Design review of a minibinder against Clostridial phosphocarrier protein HPr

Target, the phosphocarrier protein HPr from Clostridia: MIHMVSEKILVGSALGIHLRPAGAMCDTAVKFDSHITFTFKNKVVNAKSVISILASGVGCGDEITLIAEGPDEEEALKAVSESFRKALQD

Starting binder: SALERLLERIERRFGADPDLVEAVKRIVRTYIEAGGGSLSDETILDQARDYLAEERRERRRRAQ

The predicted pose of the binder on its target:
């Protein structure tokens, strides 16, 4: 049985995923045991790697799908989503 | 400088893909210069290696 959780996030920031949202995602994601990624244009990006997040090329108006799979997947998705969305607004 | 030494390590270790290496160096420079230096050099190198490995896998999938 495969169990994972996911959430679609619209990147509304004029700068796309820049350092602040990328850092928020990574710093939060590393606190959890789950495998945490997001997809964009058929690419899977490791949310625990700030280099991979910044290299993803996600810009303003793009949508990503955040995915968490593991023993703490629900908590991880909620925490990472909240931290990332908050950083996008700043 | 420590940043320039790190960038040289990236180029030396991963120089087989010059377009990807230049992209990674730009990202690392931006990260460090914006005050994101909480990651150690070894962690940055590990993340660069992992990113390049995934990018190569993705390019192989597209070529099939």
């Amino acid at each position: 049985m495969i169990h994972m959780v996911s959430e679609k996030i619209l990147v509304g920031s004029a700068l796309g995923i820049h350092l602040r949202p990328a850092g928020a995602m990574c710093d939060t994601a590393v606190k959890f045991d789950s495998h945490i990624t997001f997809t964009f244009k058929n690419k899977v990006v490791n949310a625990k790697s700030v280099i991979s997040i910044l290299a993803s090329g996600v810009g303003c108006g793009d949508e990503i799908t955040l995915i968490a799979e593991g023993p703490d997947e629900e908590e991880a998705l909620k925490a990472v989503s909240e931290s990332f969305r908050k950083a996008l607004q700043d | 400088s420590a940043l320039e030494r790190l960038l040289e390590r990236i180029e030396r270790r991963f120089g087989a893909d010059p377009d990807l290496v230049e992209a990674v160096k730009r990202i690392v420079r931006t990260y460090i210069e914006a005050g994101g230096g909480s990651l150690s050099d070894e962690t940055i190198l590990d993340q660069a290696r992992d990113y390049l490995a995934e990018e190569r896998r993705e390019r192989r999938r597209r070529a099939q």

All structures and changes in binding described here are a computer model's predictions, not measurements.

1. The first mutant puts phenylalanine in place of the binder's Ile27, threonine in place of Val28 and arginine in place of Gln47, and is computed to be unfavorable. In the starting design, Ile27 rests against the target's Ile51, Leu54 and Ala55, Val28 grazes target Ile51, and Gln47 hydrogen-bonds to the backbone of target Val50 and Ile51. The mutant has no reliable predicted placement, so its new contacts are unknown, though long, charged arginine may be a poor substitute for the amide.

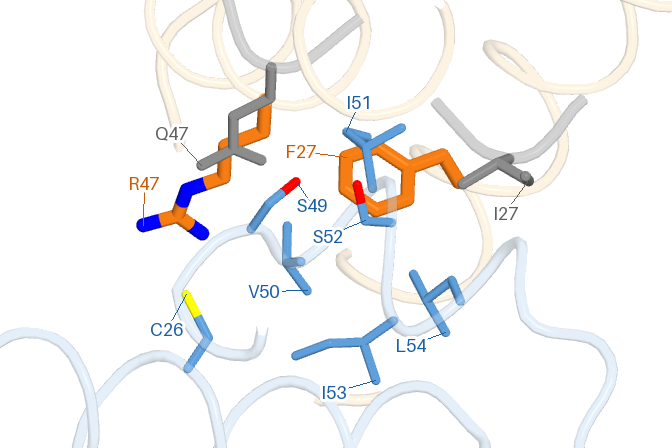
Arg47 and Phe27, overlaid on the earlier pose near target Ser49 to Leu54, with old side chains gray, new ones orange and target residues blue. Throughout, dashed lines are the polar contacts of just the one model drawn; the text follows the consensus of the predictions, so the two can differ.

2. Lysines in place of the binder's Ala23 and Thr30 are computed to be about neutral. Neither original residue holds a steady contact. Lys23 reaches the target's Ala55 and hydrogen-bonds to its backbone, while Lys30 stays free. The added bond may gain little because water competes for it. Neither mutation is kept.

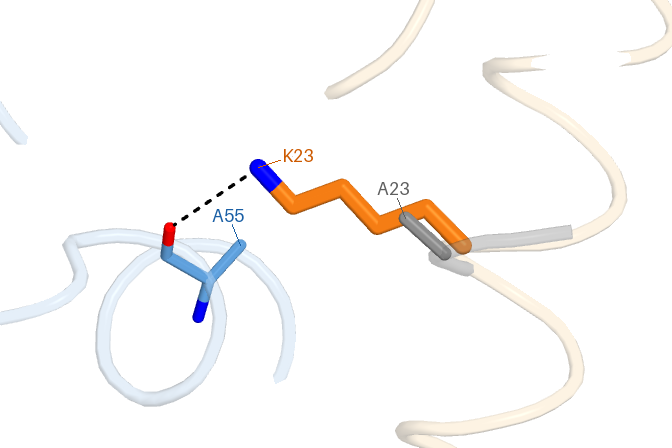
Lysine in place of Ala23, with target Ala55.

3. Proline in place of the binder's Ala34 is computed to be unfavorable. The alanine brushes the target's Leu19, and the mutant cannot be placed with certainty. Proline lacks a backbone amide hydrogen and probably distorts this part of the second helix.

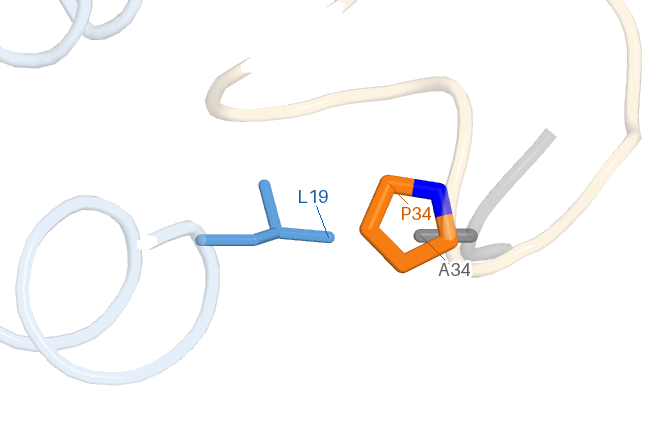
Proline in place of Ala34, overlaid on the earlier pose beside target Leu19.

4. With tyrosine in place of the binder's Ile27, glutamate in place of Thr30 and valine in place of Ala34, the change is computed to be favorable. Tyr27 keeps the target's Leu54 and Ala55 but gives up Ile51, which binder Val24 and Val28 now cover. Glu30 and Val34 both settle against target Leu19, previously only grazed by Ala34. Binder Tyr31 gains a hydrogen bond to target Asp27, while Gln47 loses its hold on target Ile51. Better burial of the leucine plausibly helps, but no mutation can be credited alone. This becomes the best design so far.

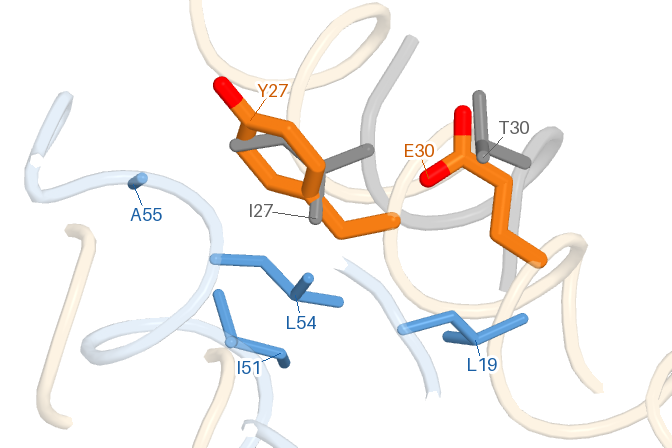
Tyrosine in place of Ile27 and glutamate in place of Thr30, with target Leu19, Ile51, Leu54 and Ala55.

5. Leucine in place of the binder's Val28, together with isoleucine in place of Gln47, is computed to be strongly unfavorable. Val28 lies against the target's Ile51, and Gln47 by now hydrogen-bonds to the backbone of target Lys48 and Val50. The new arrangement is uncertain, but isoleucine's side chain cannot make those bonds, and leucine may crowd the valine's space.

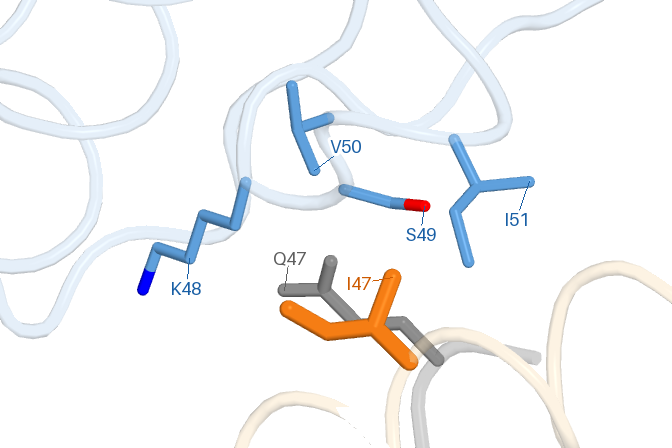
Isoleucine in place of Gln47, overlaid on the earlier pose near target Lys48 to Ile51.

6. The next mutant carries isoleucine in place of the binder's Val24, arginine in place of Tyr31 and isoleucine in place of Leu39; it is computed to be highly unfavorable. Val24 meets the target's Ile51, and Leu39 meets target Val30 and Val50. Tyr31 lies across target Gly23, Cys26 and Val50 while bonding to Asp27. No dependable pose emerges. Arginine could pair with the aspartate, but would probably cover the nonpolar surface less well than a ring.

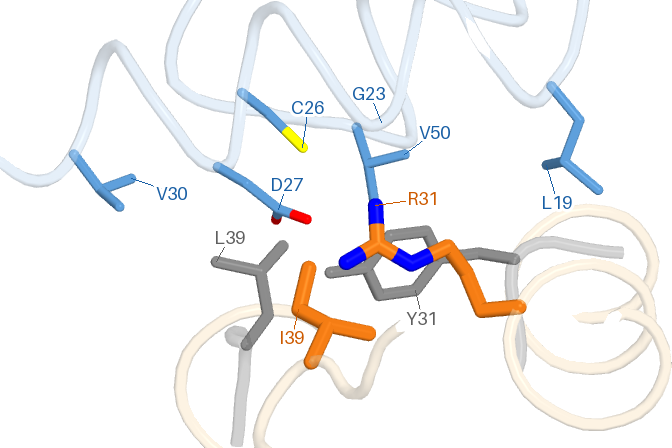
Arg31 and Ile39, overlaid on the earlier pose near target Gly23, Cys26, Asp27, Val30 and Val50.

7. Threonines in place of the binder's Tyr27, Ser38 and Gln47 are computed to be very unfavorable. The original residues respectively cover the target's Leu54 and Ala55, bond through the backbone to target Asp27, and bond to the target backbone at Lys48 and Val50. The mutant's contacts are unresolved, but threonine likely lacks the reach of both tyrosine and glutamine.

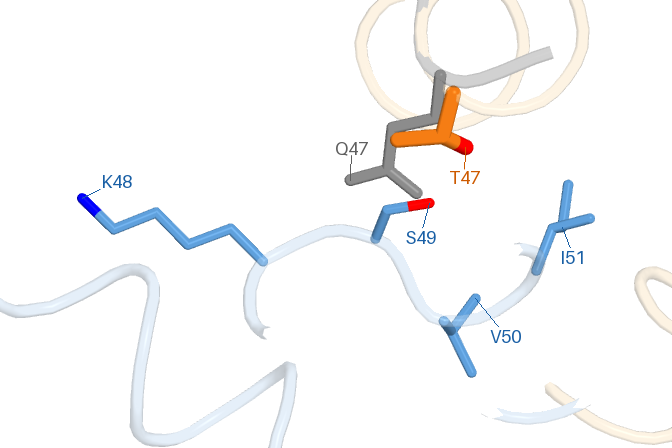
Threonine in place of Gln47, with target Lys48 to Ile51.

8. Glutamine in place of the binder's Glu30, phenylalanine in place of Val34 and methionine in place of Leu39 give a mutant computed to be unfavorable. Glu30 and Val34 flank the target's Leu19, and Leu39 touches target Val30 and Val50. With no trustworthy placement, excess bulk at 34, lost charge at 30 and a more flexible chain at 39 all remain possible causes.

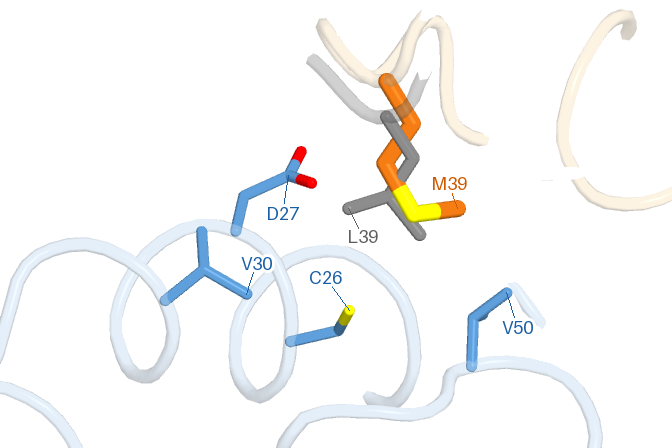
Methionine in place of Leu39, with target Cys26, Asp27, Val30 and Val50.

9. On its own, lysine in place of the binder's Glu30 is computed to be unfavorable, and leaves the pose in doubt. Glutamate's contact is with the target's uncharged Leu19, which does not explain a charge preference. Lysine was tolerated in mutant 2, but there it replaced a threonine that had no steady contact to lose.

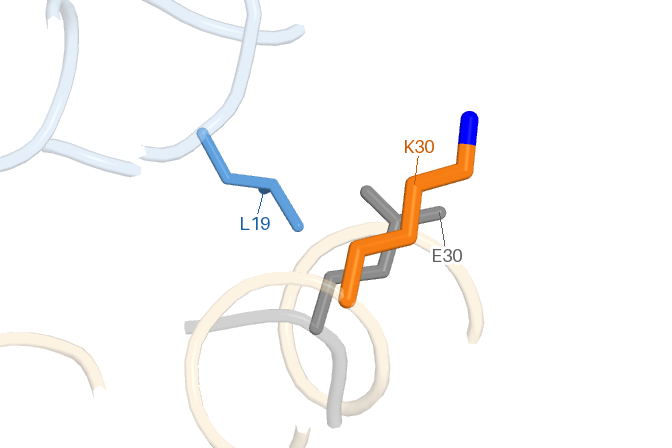
Lysine in place of Glu30, with target Leu19.

10. Asparagine in place of the binder's Tyr31 and tyrosine in place of Ile44 are together computed to be strongly unfavorable. The mutant cannot be positioned reliably. Asparagine seems too small and polar to replace a ring that spans the target's Gly23, Cys26 and Val50 and bonds to Asp27. Ile44 only skims target Ile51, but a bulky replacement could also disturb the binder's own fold.

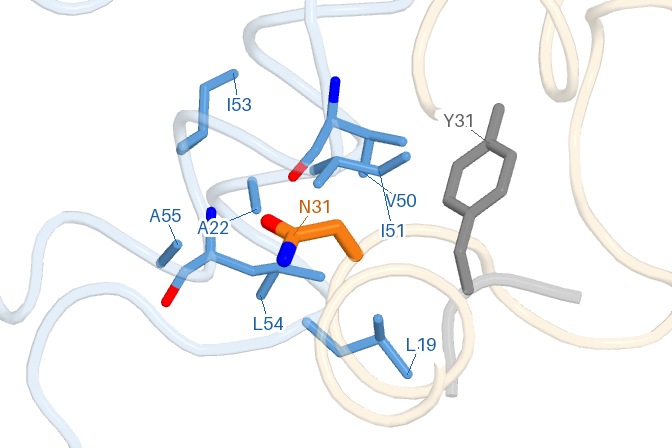
Asparagine in place of Tyr31, overlaid on the earlier pose near target Leu19, Ala22, Val50 and Leu54.

11. For asparagine in place of the binder's Gly37 and arginine in place of Ser38, the result is computed to be unfavorable. Both sit in the loop beside the target's Asp27, which Gly37 grazes and the Ser38 backbone hydrogen-bonds. The new contacts are unclear. Larger side chains may reshape the loop, outweighing any attraction between arginine and aspartate.

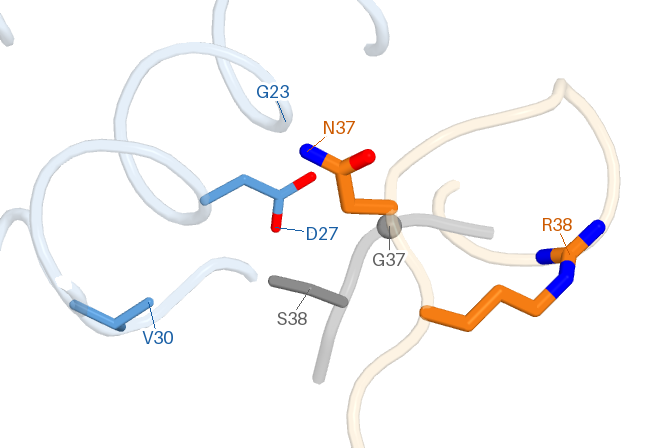
Arg38 and Asn37, overlaid on the earlier pose near target Gly23, Asp27 and Val30.

12. Leucine in place of the binder's Ile44 is computed to be favorable. Isoleucine skims the target's Ile51, and leucine lightly touches both Val50 and Ile51. Meanwhile binder Tyr31 gains contact with target Leu19 as Glu30 eases away from it. These light contacts explain little; leucine may suit the third helix better or let its neighbors settle. The mutation is carried forward.

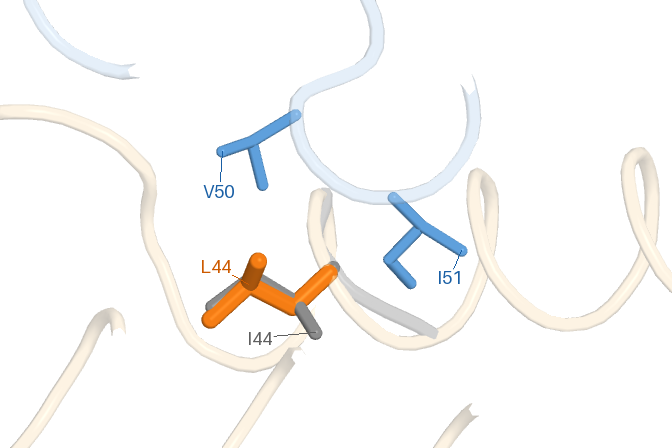
Leucine in place of Ile44, with target Val50 and Ile51.

13. Serine in place of the binder's Gln47, with nothing else changed, is computed to be highly unfavorable. Glutamine lies against the target's Ser49 and bonds to the backbone of Lys48 and Val50, whereas the mutant finds no clear placement. Polarity alone appears insufficient. The site probably needs an amide of the right reach, which also fits the losses in mutants carrying arginine, isoleucine or threonine here.

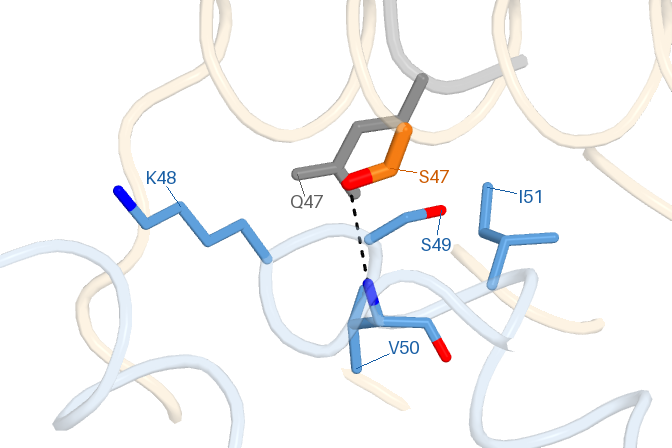
Serine in place of Gln47, with target Lys48 to Ile51.

14. Glutamate in place of the binder's Asp19 is computed to make essentially no difference. Neither side chain steadily touches the target, and the charge is preserved. The best design so far keeps its aspartate.

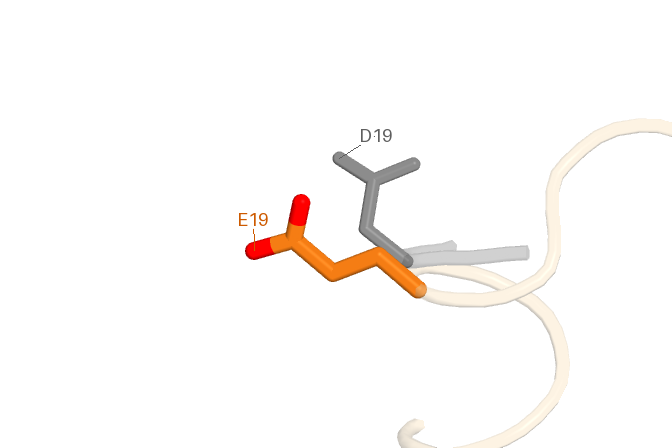
Glutamate in place of Asp19, with no target residue near enough to draw.

15. Combining aspartate in place of the binder's Glu30, phenylalanine in place of Leu39 and histidine in place of Ala48 is computed to be very unfavorable. Leu39 nestles against the target's Cys26, Val30 and Val50, while Glu30 grazes target Leu19 and Ala48 grazes target Ile51. The mutant's pose is uncertain, but either new ring could crowd a space that suits a smaller side chain.

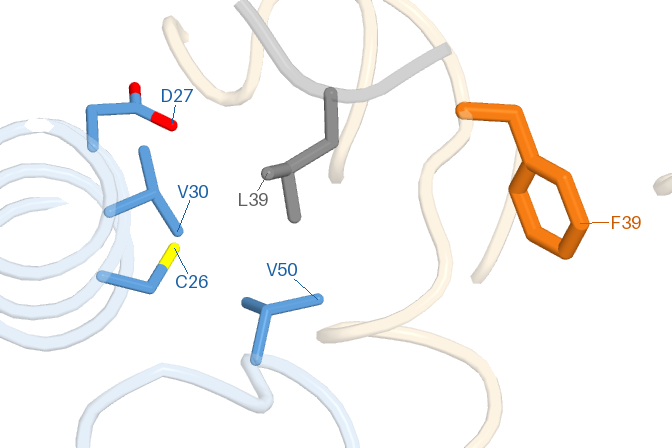
Phenylalanine in place of Leu39, overlaid on the earlier pose near target Cys26, Asp27, Val30 and Val50.

16. Valine in place of the binder's Leu3, paired with aspartate in place of Glu30, is computed to be favorable. Position 3 makes no steady target contact either way. Asp30 sits against the target's Leu19, which glutamate had only brushed. Binder Tyr31 trades target Leu19 for Cys26, and Leu39 lets go of that cysteine. Credit cannot be divided, but the result suggests that the rings, more than the aspartate, hurt the previous mutant. Both mutations are kept.

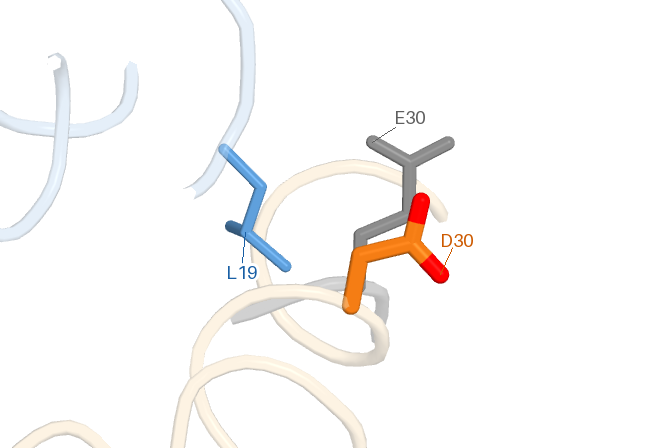
Aspartate in place of Glu30, with target Leu19.

17. A mutant with serine in place of the binder's Val34, valine in place of Leu39 and phenylalanine in place of Tyr51 is computed to be strongly unfavorable. Val34 covers the target's Leu19, Leu39 meets target Val30 and Val50, and Tyr51 leans on target Ile51 and Ala55. No convincing pose remains. The smaller residues at 34 and 39 may leave nonpolar surface uncovered, and the effect of losing tyrosine's hydroxyl cannot be separated.

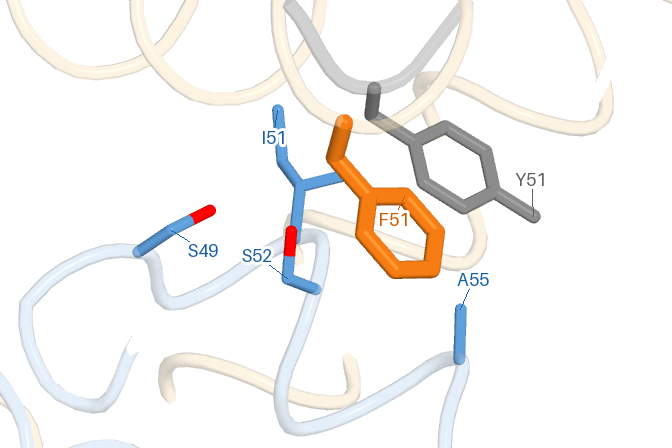
Phenylalanine in place of Tyr51, overlaid on the earlier pose near target Ser49, Ile51, Ser52 and Ala55.

18. Aspartate in place of the binder's Pro18, glutamate in place of Asp30 and histidine in place of Gly35 are computed to be strongly favorable. Where glycine only grazed the target's Leu19, His35 lies against Leu19 and Gly23 and hydrogen-bonds to Asp27. Glu30 keeps the Leu19 contact, position 18 remains without a steady partner, and binder Leu39 loses target Val50. Histidine is the likeliest contributor, since its ring can cover the surface left open by the target's glycine while donating a hydrogen bond, but it is not tested alone. All three mutations are kept.

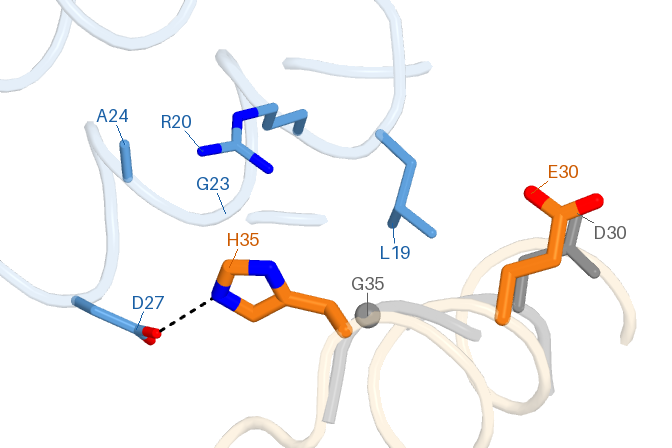
Histidine in place of Gly35 and glutamate in place of Asp30, with target Leu19, Arg20, Gly23, Ala24 and Asp27.

Mutant 18 is the best design overall, predicted to be far better than the start and to form a well-defined interface. It carries Val3, Asp18, Tyr27, Glu30, Val34, His35 and Leu44.

Final binder: SAVERLLERIERRFGADDDLVEAVKRYVREYIEVHGGSLSDETLLDQARDYLAEERRERRRRAQ

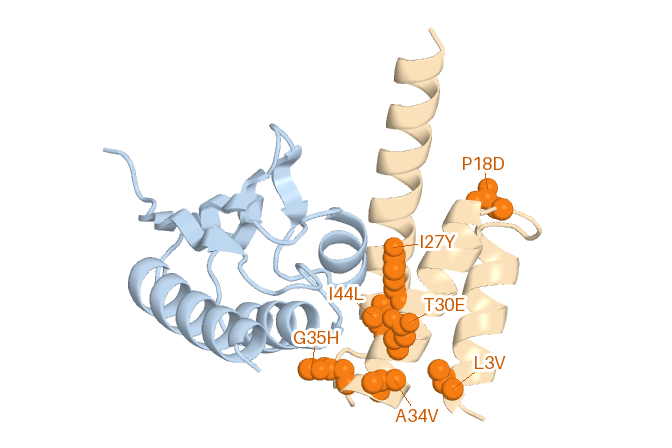
The final complex, with the target pale blue, the binder pale orange and side chains that differ from the start as orange spheres.

The predictions favor a binder that covers the target's nonpolar helical surfaces and hydrogen-bonds at their edges. Around target Leu19 and Gly23, they favor an acidic residue at binder position 30, a compact hydrophobe such as valine at 34 and histidine at 35. Binder Tyr31 spans target Cys26 and Val50 and joins His35 in bonding to target Asp27. Binder Val24, Val28, Tyr27 and Tyr51 supply aliphatic and aromatic cover for target Ile51, Leu54 and Ala55, with leucine favored at 39, beside target Val30, and at 44. The clearest single requirement is glutamine at binder position 47, bonding to the target backbone at Lys48 and Val50.

The predictions argue against serine at binder position 47, lysine in place of Glu30 and proline at 34. Replacing Tyr31 or Leu39, or enlarging the loop residues at 37 and 38, also looks risky, although that evidence comes only from combined mutations. Binder Arg62 ends up near the target's like-charged Lys43, a possible repulsion that remains untested.